Interviewer: The target is a LysM peptidoglycan-binding domain-containing protein from Anaerolineae.

Target sequence: MTQKDPFREAREKIRRQQEARKNQESTRQHDAAVKAQKELMDRRLAAARAKAAQRAKEEQIAQEKATLPVEYTVQPGDSLSAIALKFYGNAAYWEVIYQANRKRIGNNPSLIQVGQVLTIPKLD

Starting nanobody, numbered sequentially: QVQLQESGGGLVQAGGSLRLSCAASGSVSSIGNMGWYRQAPGKQRELVAVIFTGSKYRADSVKGRFTISRDNAKNTVYLQMDSLRPEDTAVYYCNAGDKRNPYKKYWGQGTQVTVSS

Here is the predicted structure of the unmutated complex.
């Protein structure tokens, strides 16, 4: 084994170790920044999609309200509160539907029947 | 426990006006919507008007004559009744709906409105 300069080899080894450590740290910082950027963009995209879905739902409810009053045939699994949620966006409006259909439904608002035709009244 | 107290009923001539008030007390944070029902002698209780967050409903028989409003700071609902007719004669009941259970209702004791011809 031939060594030209033992002090030169020691300096080169230290320099290579410093460069490798610096490069490894720079790569970790870059990867962390890329990951953080992707996570931020993913959160922003998810928030934008949720906002768009909420606006689309609100627009559908507004369009359905604009077509009231309508006749609605009770479906399997319906309740007055579920129907109110569908047409008004709020289950608490069930009493509006009930009072508009009091004669058809009778004294118990829970006893609507599949195939029953209910008037869904327009709100003020 | 929610308590509802109506006021403002009485005797009025046809064409006249009355303003009903209903103050809520007790567990008022449980209240969602508020409204007015009425019951004439020999008839079933009927919805007159109801006020929700952001919307209202009035029975066809009172549209153009009655107005419902709510003061949330006072937990009070009002029914302004104009152009009163003899057929508006009834006991008027304040009503409140529970936020969590839409079928749970709170009722006042009622106030008599009598419209003479």
């Amino acid at each position: 084994m031939t060594q030209k300069d033992p002090f030169r080899e020691a300096r080169e080894k230290i320099r290579r170790q410093q460069e490798a450590r610096k490069n490894q740290e720079s790569t970790r910082q870059h990867d962390a920044a890329v990951k953080a950027q992707k996570e931020l963009m993913d959160r922003r995209l998810a928030a934008a999609r949720a906002k768009a879905a909420q606006r689309a739902k609100e627009e559908q409810i507004a369009q359905e309200k604009a077509t009231l009053p309508v006749e609605y045939t009770v479906q399997p699994g319906d309740s007055l509160s579920a129907i109110a949620l569908k047409f008004y966006g709020n289950a608490a409006y069930w009493e509006v539907i009930y009072q508009a259909n009091r004669k058809r439904i009778g004294n118990n608002p829970s006893l609507i029947q599949v195939g029953q035709v209910l008037t869904i009244p327009k709100l003020d | 426990q929610v308590q509802l107290q109506e006021s403002g009923g009485g005797l009025v001539q046809a064409g006249g006006s009355l303003r009903l008030s209903c103050a809520a007390s007790g567990s008022v944070s449980s209240i969602g919507n508020m409204g007015w029902y009425r019951q004439a002698p020999g008839k079933q209780r009927e919805l007159v008007a109801v006020i929700f967050t952001g919307s209202k409903y009035r029975a066809d028989s009172v549209k153009g004559r009655f107005t419902i409003s709510r003061d949330n700071a006072k937990n009070t609902v009002y029914l302004q009744m104009d152009s009163l007719r003899p057929e508006d004669t009834a006991v008027y009941y304040c009503n409140a709906g529970d936020k969590r259970n839409p079928y749970k209702k709170y009722w006042g004791q009622g106030t008599q409105v009598t419209v003479s011809s």

Designer: Every structure and outcome here is computed, not measured.

Interviewer: Where does Pro102Ser/Lys105Thr stand relative to the starting binder?

Designer: Far behind, by prediction. In the binder's CDR3, Pro102 makes a backbone hydrogen bond to the target's Trp94, and Lys105 forms a salt bridge with its Glu95. The variant finds no reliable docking position. Losing proline's rigidity or lysine's charge could each be responsible.

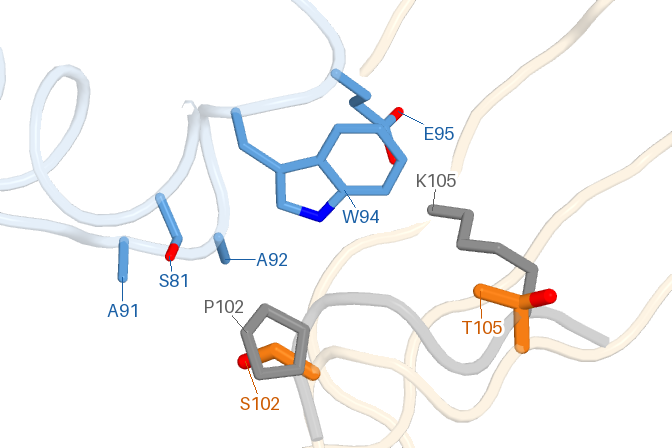
Pro102Ser/Lys105Thr laid onto the starting pose, with old side chains gray, new ones orange, and target residues including Trp94 and Glu95 blue. Here and below, any dashes link polar atoms that lie close in one sampled model; the text counts only contacts that most of the models share.

Interviewer: Does Lys56Ser/Tyr103Met enhance binding?

Designer: Yes, predicted binding improves, making this variant the incumbent. In CDR2, Ser56 keeps lysine's backbone-to-backbone hydrogen bond with the target's Asp124. In CDR3, flexible Met103 still rests on the target's Trp94 but trades Ser81 for Pro109, a plausible nonpolar partner. Neither substitution can take sole credit.

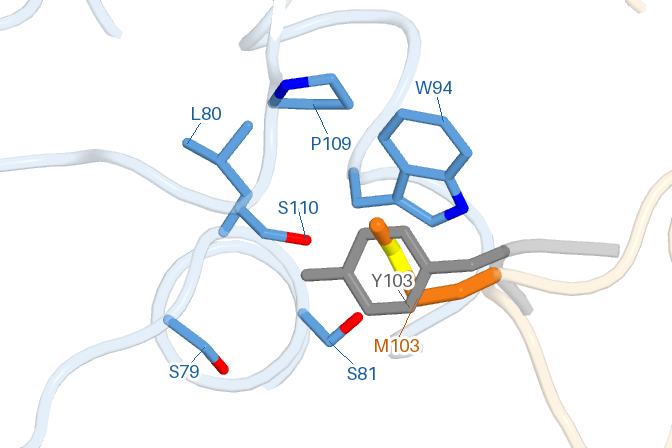
Tyr103Met beside the target's Ser81, Trp94 and Pro109.

Interviewer: Does Pro102Ile bring about stronger binding than the incumbent's?

Designer: Yes, stronger binding is predicted, and Ile102 is carried forward. It keeps proline's contacts with the target's Ala91 and Ala92 and the backbone bond to Trp94, and now also packs against that tryptophan. Fuller coverage of this hydrophobic patch probably outweighs the hydrogen bonds lost elsewhere.

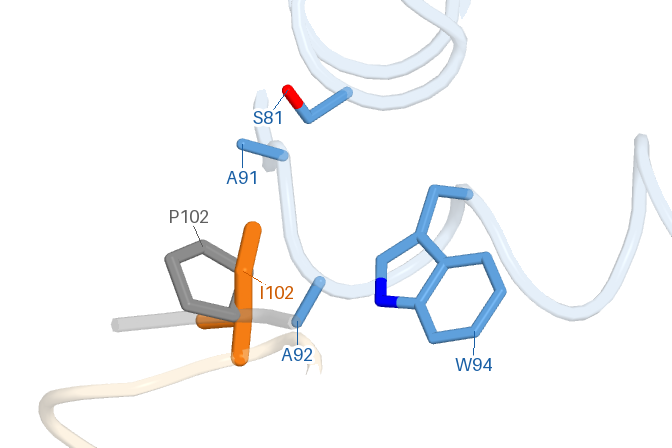
Pro102Ile beside the target's Ala91, Ala92 and Trp94.

Interviewer: What would you expect from Ser56Thr/Tyr57Arg?

Designer: Expect much weaker binding. The incumbent's Tyr57, in CDR2, lies against the target's Val96, Pro121 and Leu123, while its backbone and that of Ser56 bond to Asp124. The variant has no dependable modelled arrangement. A charged arginine seems ill suited to that nonpolar surface, though threonine could contribute.

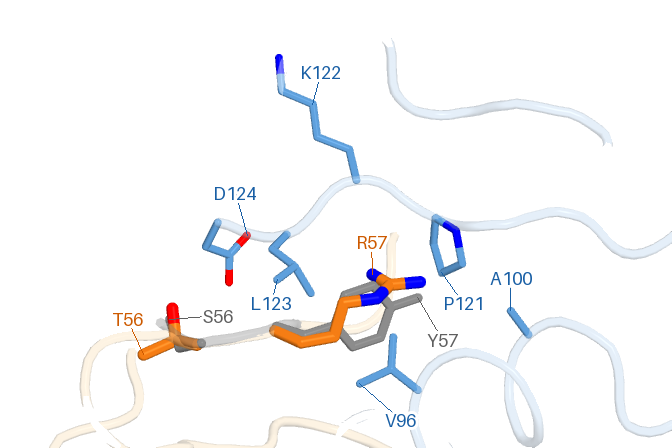
Ser56Thr/Tyr57Arg laid onto the incumbent's pose near the target's Val96, Pro121, Leu123 and Asp124.

Interviewer: Tell me whether Tyr57Trp affects binding.

Designer: It seems to: predicted binding weakens. Tryptophan keeps the target's Val96 and reaches Gln99, but gives up Pro121, Leu123 and the backbone bond to Asp124. The binder's framework Tyr37 also loses its packing on the target's Glu95 and Gln99. The larger ring apparently cannot sit where tyrosine does.

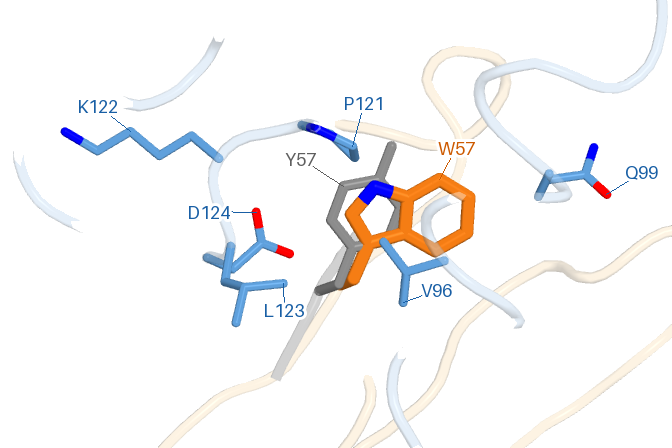
Tyr57Trp among the target's Val96, Gln99, Pro121 and Leu123.

Interviewer: Does Tyr57Ala weaken or strengthen the association?

Designer: It weakens it sharply in the prediction, leaving no credible complex. A methyl group cannot span the target's Val96, Pro121 and Leu123 as the ring does. With tyrosine alone replaced, this suggests its side chain is an anchor.

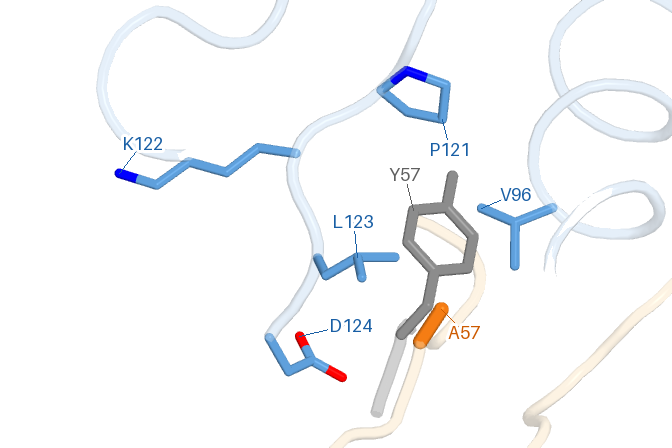
Tyr57Ala near the target's Val96, Pro121 and Leu123.

Interviewer: Where does Ser56Asp stand relative to the incumbent?

Designer: Far behind in computed binding, with no trustworthy placement on the target. Serine's backbone bond holds this position close to the target's Asp124, so an aspartate here probably sets like charges against each other.

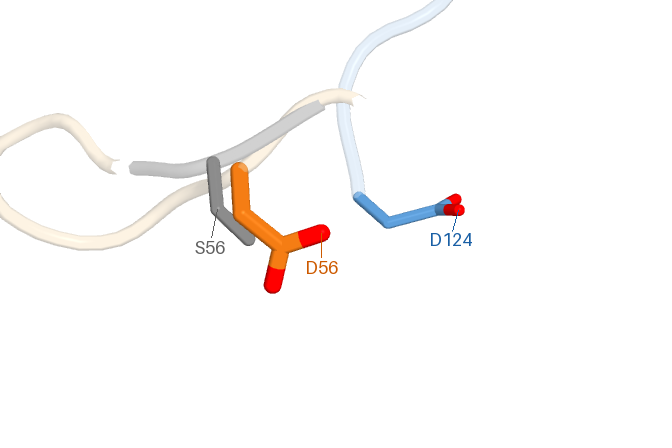
Ser56Asp beside the target's Asp124.

Interviewer: Does Phe52Gln enhance binding?

Designer: No, it reduces predicted binding. Phe52, in CDR2, covers the target's Ala92, Tyr93 and Val96. Glutamine keeps Tyr93 and touches Asn90 but leaves the other two, and the binder's Tyr57 slips off the target's Pro121. A polar amide seems a poor replacement for a ring on this largely hydrophobic surface.

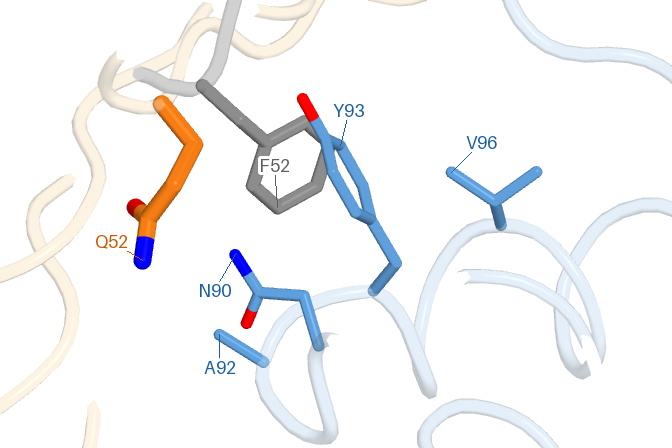
Phe52Gln with the target's Asn90, Ala92, Tyr93 and Val96.

Interviewer: Does Ser56Thr/Met103Tyr bring about stronger binding?

Designer: No, predicted binding roughly matches the incumbent's, so neither substitution is kept. Thr56 retains the backbone bond to the target's Asp124 and adds a side-chain hydrogen bond. Tyr103 stays on the target's Trp94 and exchanges Pro109 packing for a hydrogen bond to Ser81. Both look tolerable, although opposing effects could cancel.

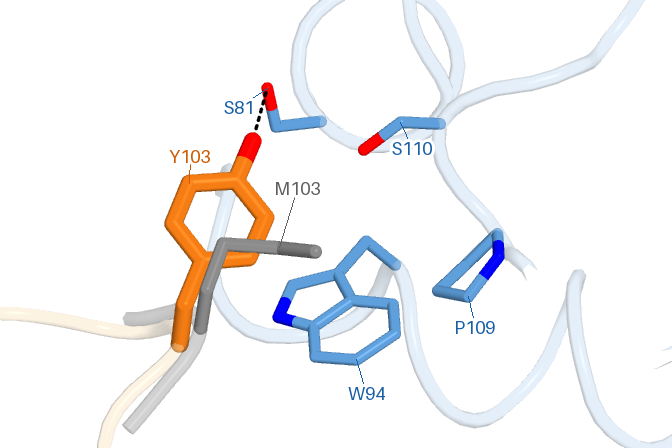
Met103Tyr beside the target's Ser81, Trp94 and Pro109.

Interviewer: What would you expect from Thr53Leu/Tyr57His?

Designer: Expect far weaker binding. In CDR2, Thr53 only grazes the target's Tyr93, and leucine makes no lasting contact. His57 keeps the target's Val96 and Leu123 but loses Pro121 and the backbone bond to Asp124. I suspect the smaller, more polar ring, though leucine might also disturb the loop.

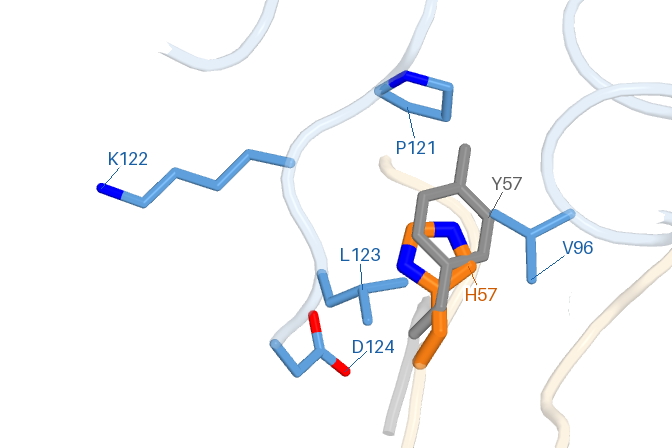
Tyr57His near the target's Val96, Pro121, Leu123 and Asp124.

Interviewer: Tell me whether Asn33Thr/Ser56Thr affects binding.

Designer: It seems to: modelled binding weakens. Asn33, in CDR1, hydrogen-bonds to the target's Glu95, whereas threonine merely brushes Ala92. Thr56 again adds a bond to the target's Asp124. Its earlier tolerance points toward position 33, but that level variant also lacks the Asn33 bond, so the contacts don't fully explain this result.

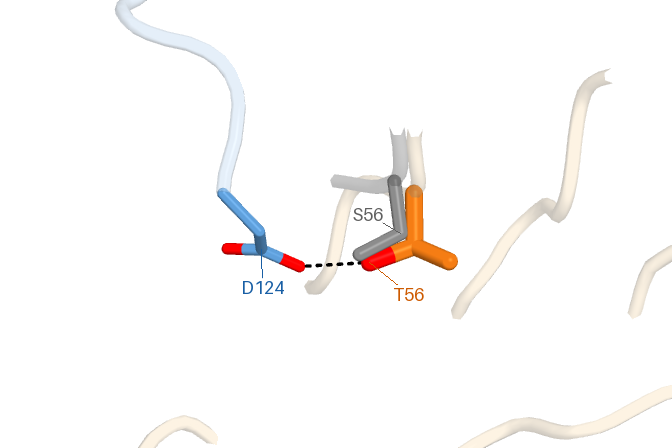
Ser56Thr beside the target's Asp124.

Interviewer: Does Phe52Val/Ser55Ile weaken or strengthen the association?

Designer: It is predicted to weaken it greatly. Val52 keeps the target's Ala92 and Tyr93 but falls short of Val96. Ile55, also in CDR2, touches Tyr93 as serine does and adds a backbone bond to it. Meanwhile the binder's Ile102 loses the target's Ala92 and its backbone bond to Trp94, suggesting the disturbance spreads to CDR3.

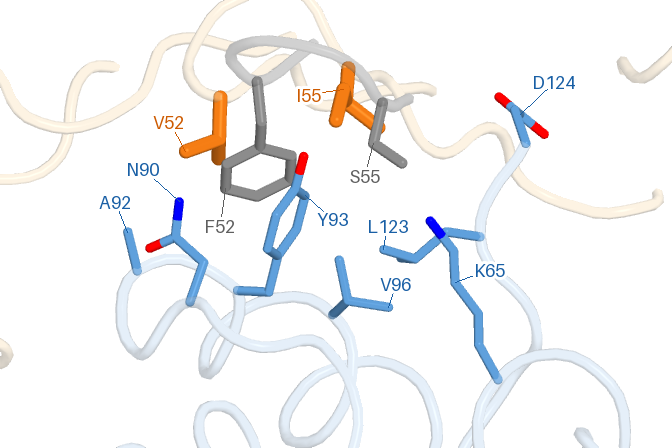
Phe52Val/Ser55Ile near the target's Ala92, Tyr93 and Val96.

Interviewer: Where does Phe52Tyr/Ile102Val stand relative to the incumbent?

Designer: About level in the prediction, so the incumbent stays. Tyr52 preserves phenylalanine's packing and adds a hydrogen bond to the backbone of the target's Ala92. Val102 keeps all of isoleucine's contacts. Retaining an aromatic ring and a beta-branched side chain apparently preserves the fit.

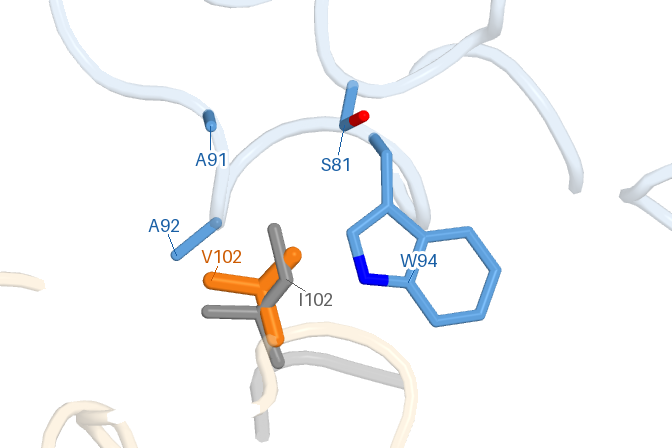
Ile102Val beside the target's Ala91, Ala92 and Trp94.

Interviewer: Does Ser56Gly/Ile102Leu enhance binding?

Designer: No, computed binding drops. Both positions keep their backbone bonds, but Leu102, which branches farther from the backbone, no longer packs on the target's Trp94. Glycine may also loosen CDR2, where Tyr57 loses the target's Leu123. Either could account for the decline.

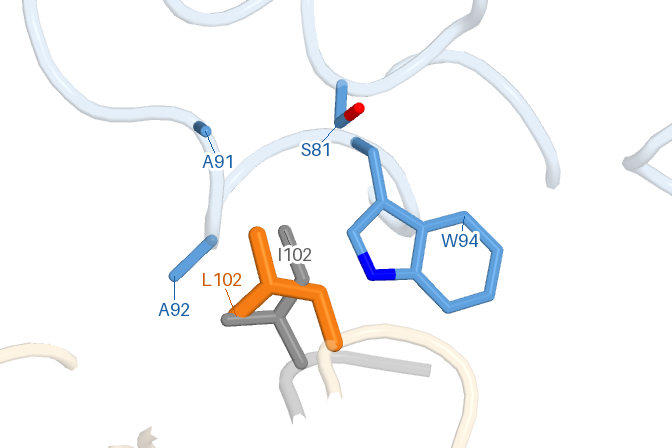
Ile102Leu beside the target's Ala91, Ala92 and Trp94.

Interviewer: Does Arg58Lys bring about stronger binding?

Designer: No, predicted binding weakens. Arg58, in CDR2, holds the target's Asp124 through both a backbone hydrogen bond and a salt bridge, and lysine keeps only the former. Positive charge alone seems insufficient; arginine's reach and broad guanidinium group probably matter.

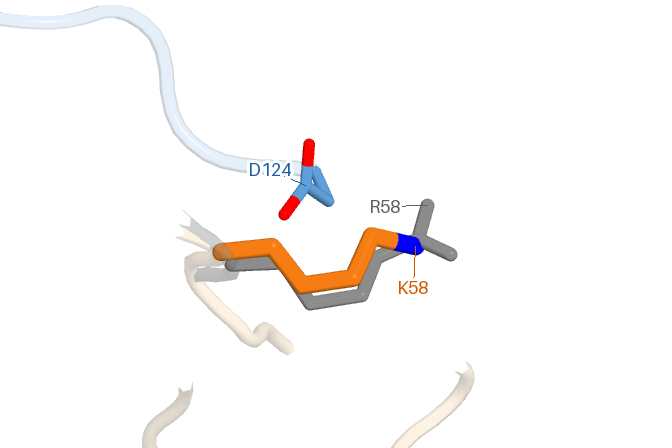
Arg58Lys beside the target's Asp124.

Interviewer: What would you expect from Asn33Gly/Tyr57Phe?

Designer: Expect much weaker binding, with no convincing docked structure. Glycine removes the side chain that bonds to the target's Glu95 and may make CDR1 more mobile. Phenylalanine keeps a ring for the target's Val96, Pro121 and Leu123 but lacks tyrosine's hydroxyl. The pairing leaves open whether that hydroxyl matters.

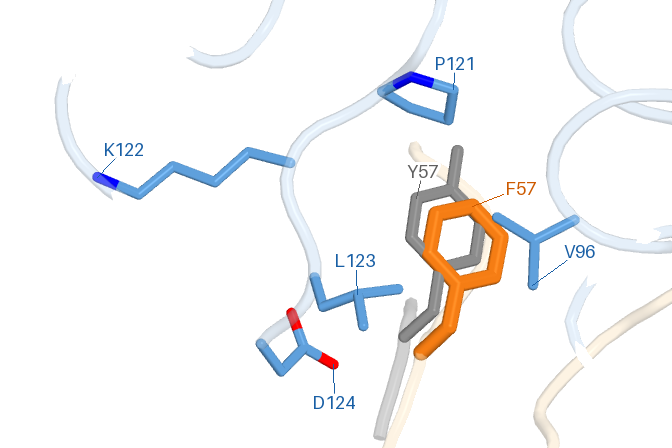
Tyr57Phe near the target's Val96, Pro121 and Leu123.

Interviewer: Tell me whether Gly32Glu/Ser55Asp affects binding.

Designer: It seems to: predicted binding improves, and both substitutions are kept. Gly32, in CDR1, has no stable contact, whereas glutamate hydrogen-bonds to the target's Asn90 and packs on Ala92. Asp55 keeps serine's packing on the target's Tyr93, hydrogen-bonds to it, touches Leu123 and forms a salt bridge with Lys65. Together these gains appear to outweigh losing the Asn33 bond and Tyr57's contact with Leu123.

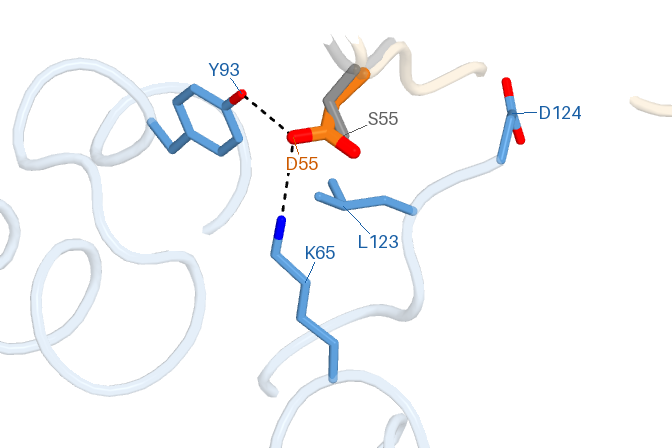
Ser55Asp among the target's Lys65, Tyr93, Leu123 and Asp124.

Interviewer: Which design is best overall?

Designer: That one, which carries Gly32Glu/Ser55Asp/Lys56Ser/Pro102Ile/Tyr103Met. It is predicted to bind far better than the starting nanobody, though confidence in its modelled interface is only moderate.

Final sequence: QVQLQESGGGLVQAGGSLRLSCAASGSVSSIENMGWYRQAPGKQRELVAVIFTGDSYRADSVKGRFTISRDNAKNTVYLQMDSLRPEDTAVYYCNAGDKRNIMKKYWGQGTQVTVSS

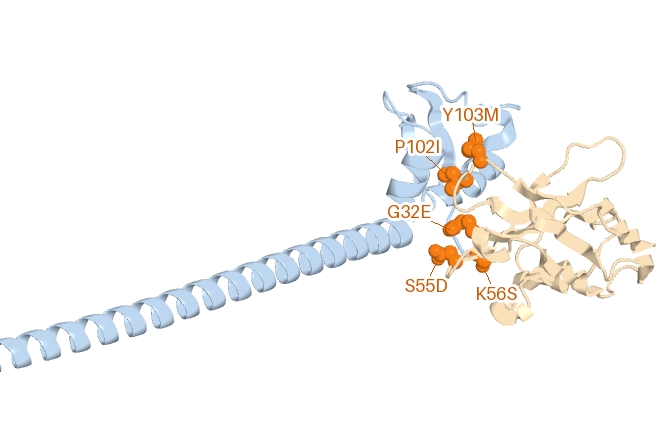
The whole final complex, with the target pale blue, the binder pale orange, and side chains that differ from the start as orange spheres.

Interviewer: What does this target want from a binder?

Designer: The predictions favor well-fitted hydrophobic side chains on the target's helical stretch from Ala91 to Val96. That means an aromatic ring at binder position 52, tyrosine at 57 reaching toward Pro121, and isoleucine or perhaps valine at 102 against Trp94. Methionine at 103 also covers that tryptophan, and tyrosine appears tolerable there.

Around this core, they favor Arg58 paired with the target's Asp124, and serine or threonine at 56 with its backbone bond intact. Glu32 and Asp55 are favored as a pair, facing the target's Asn90 and Lys65 respectively. Lys105 keeps its salt bridge to the target's Glu95, though its contribution is never isolated.

They disfavor shrinking or enlarging Tyr57, giving up the ring at 52, and replacing Arg58 with lysine. Charge also needs precise placement: aspartate belongs to the best design at 55, but should be avoided at 56, beside the target's Asp124.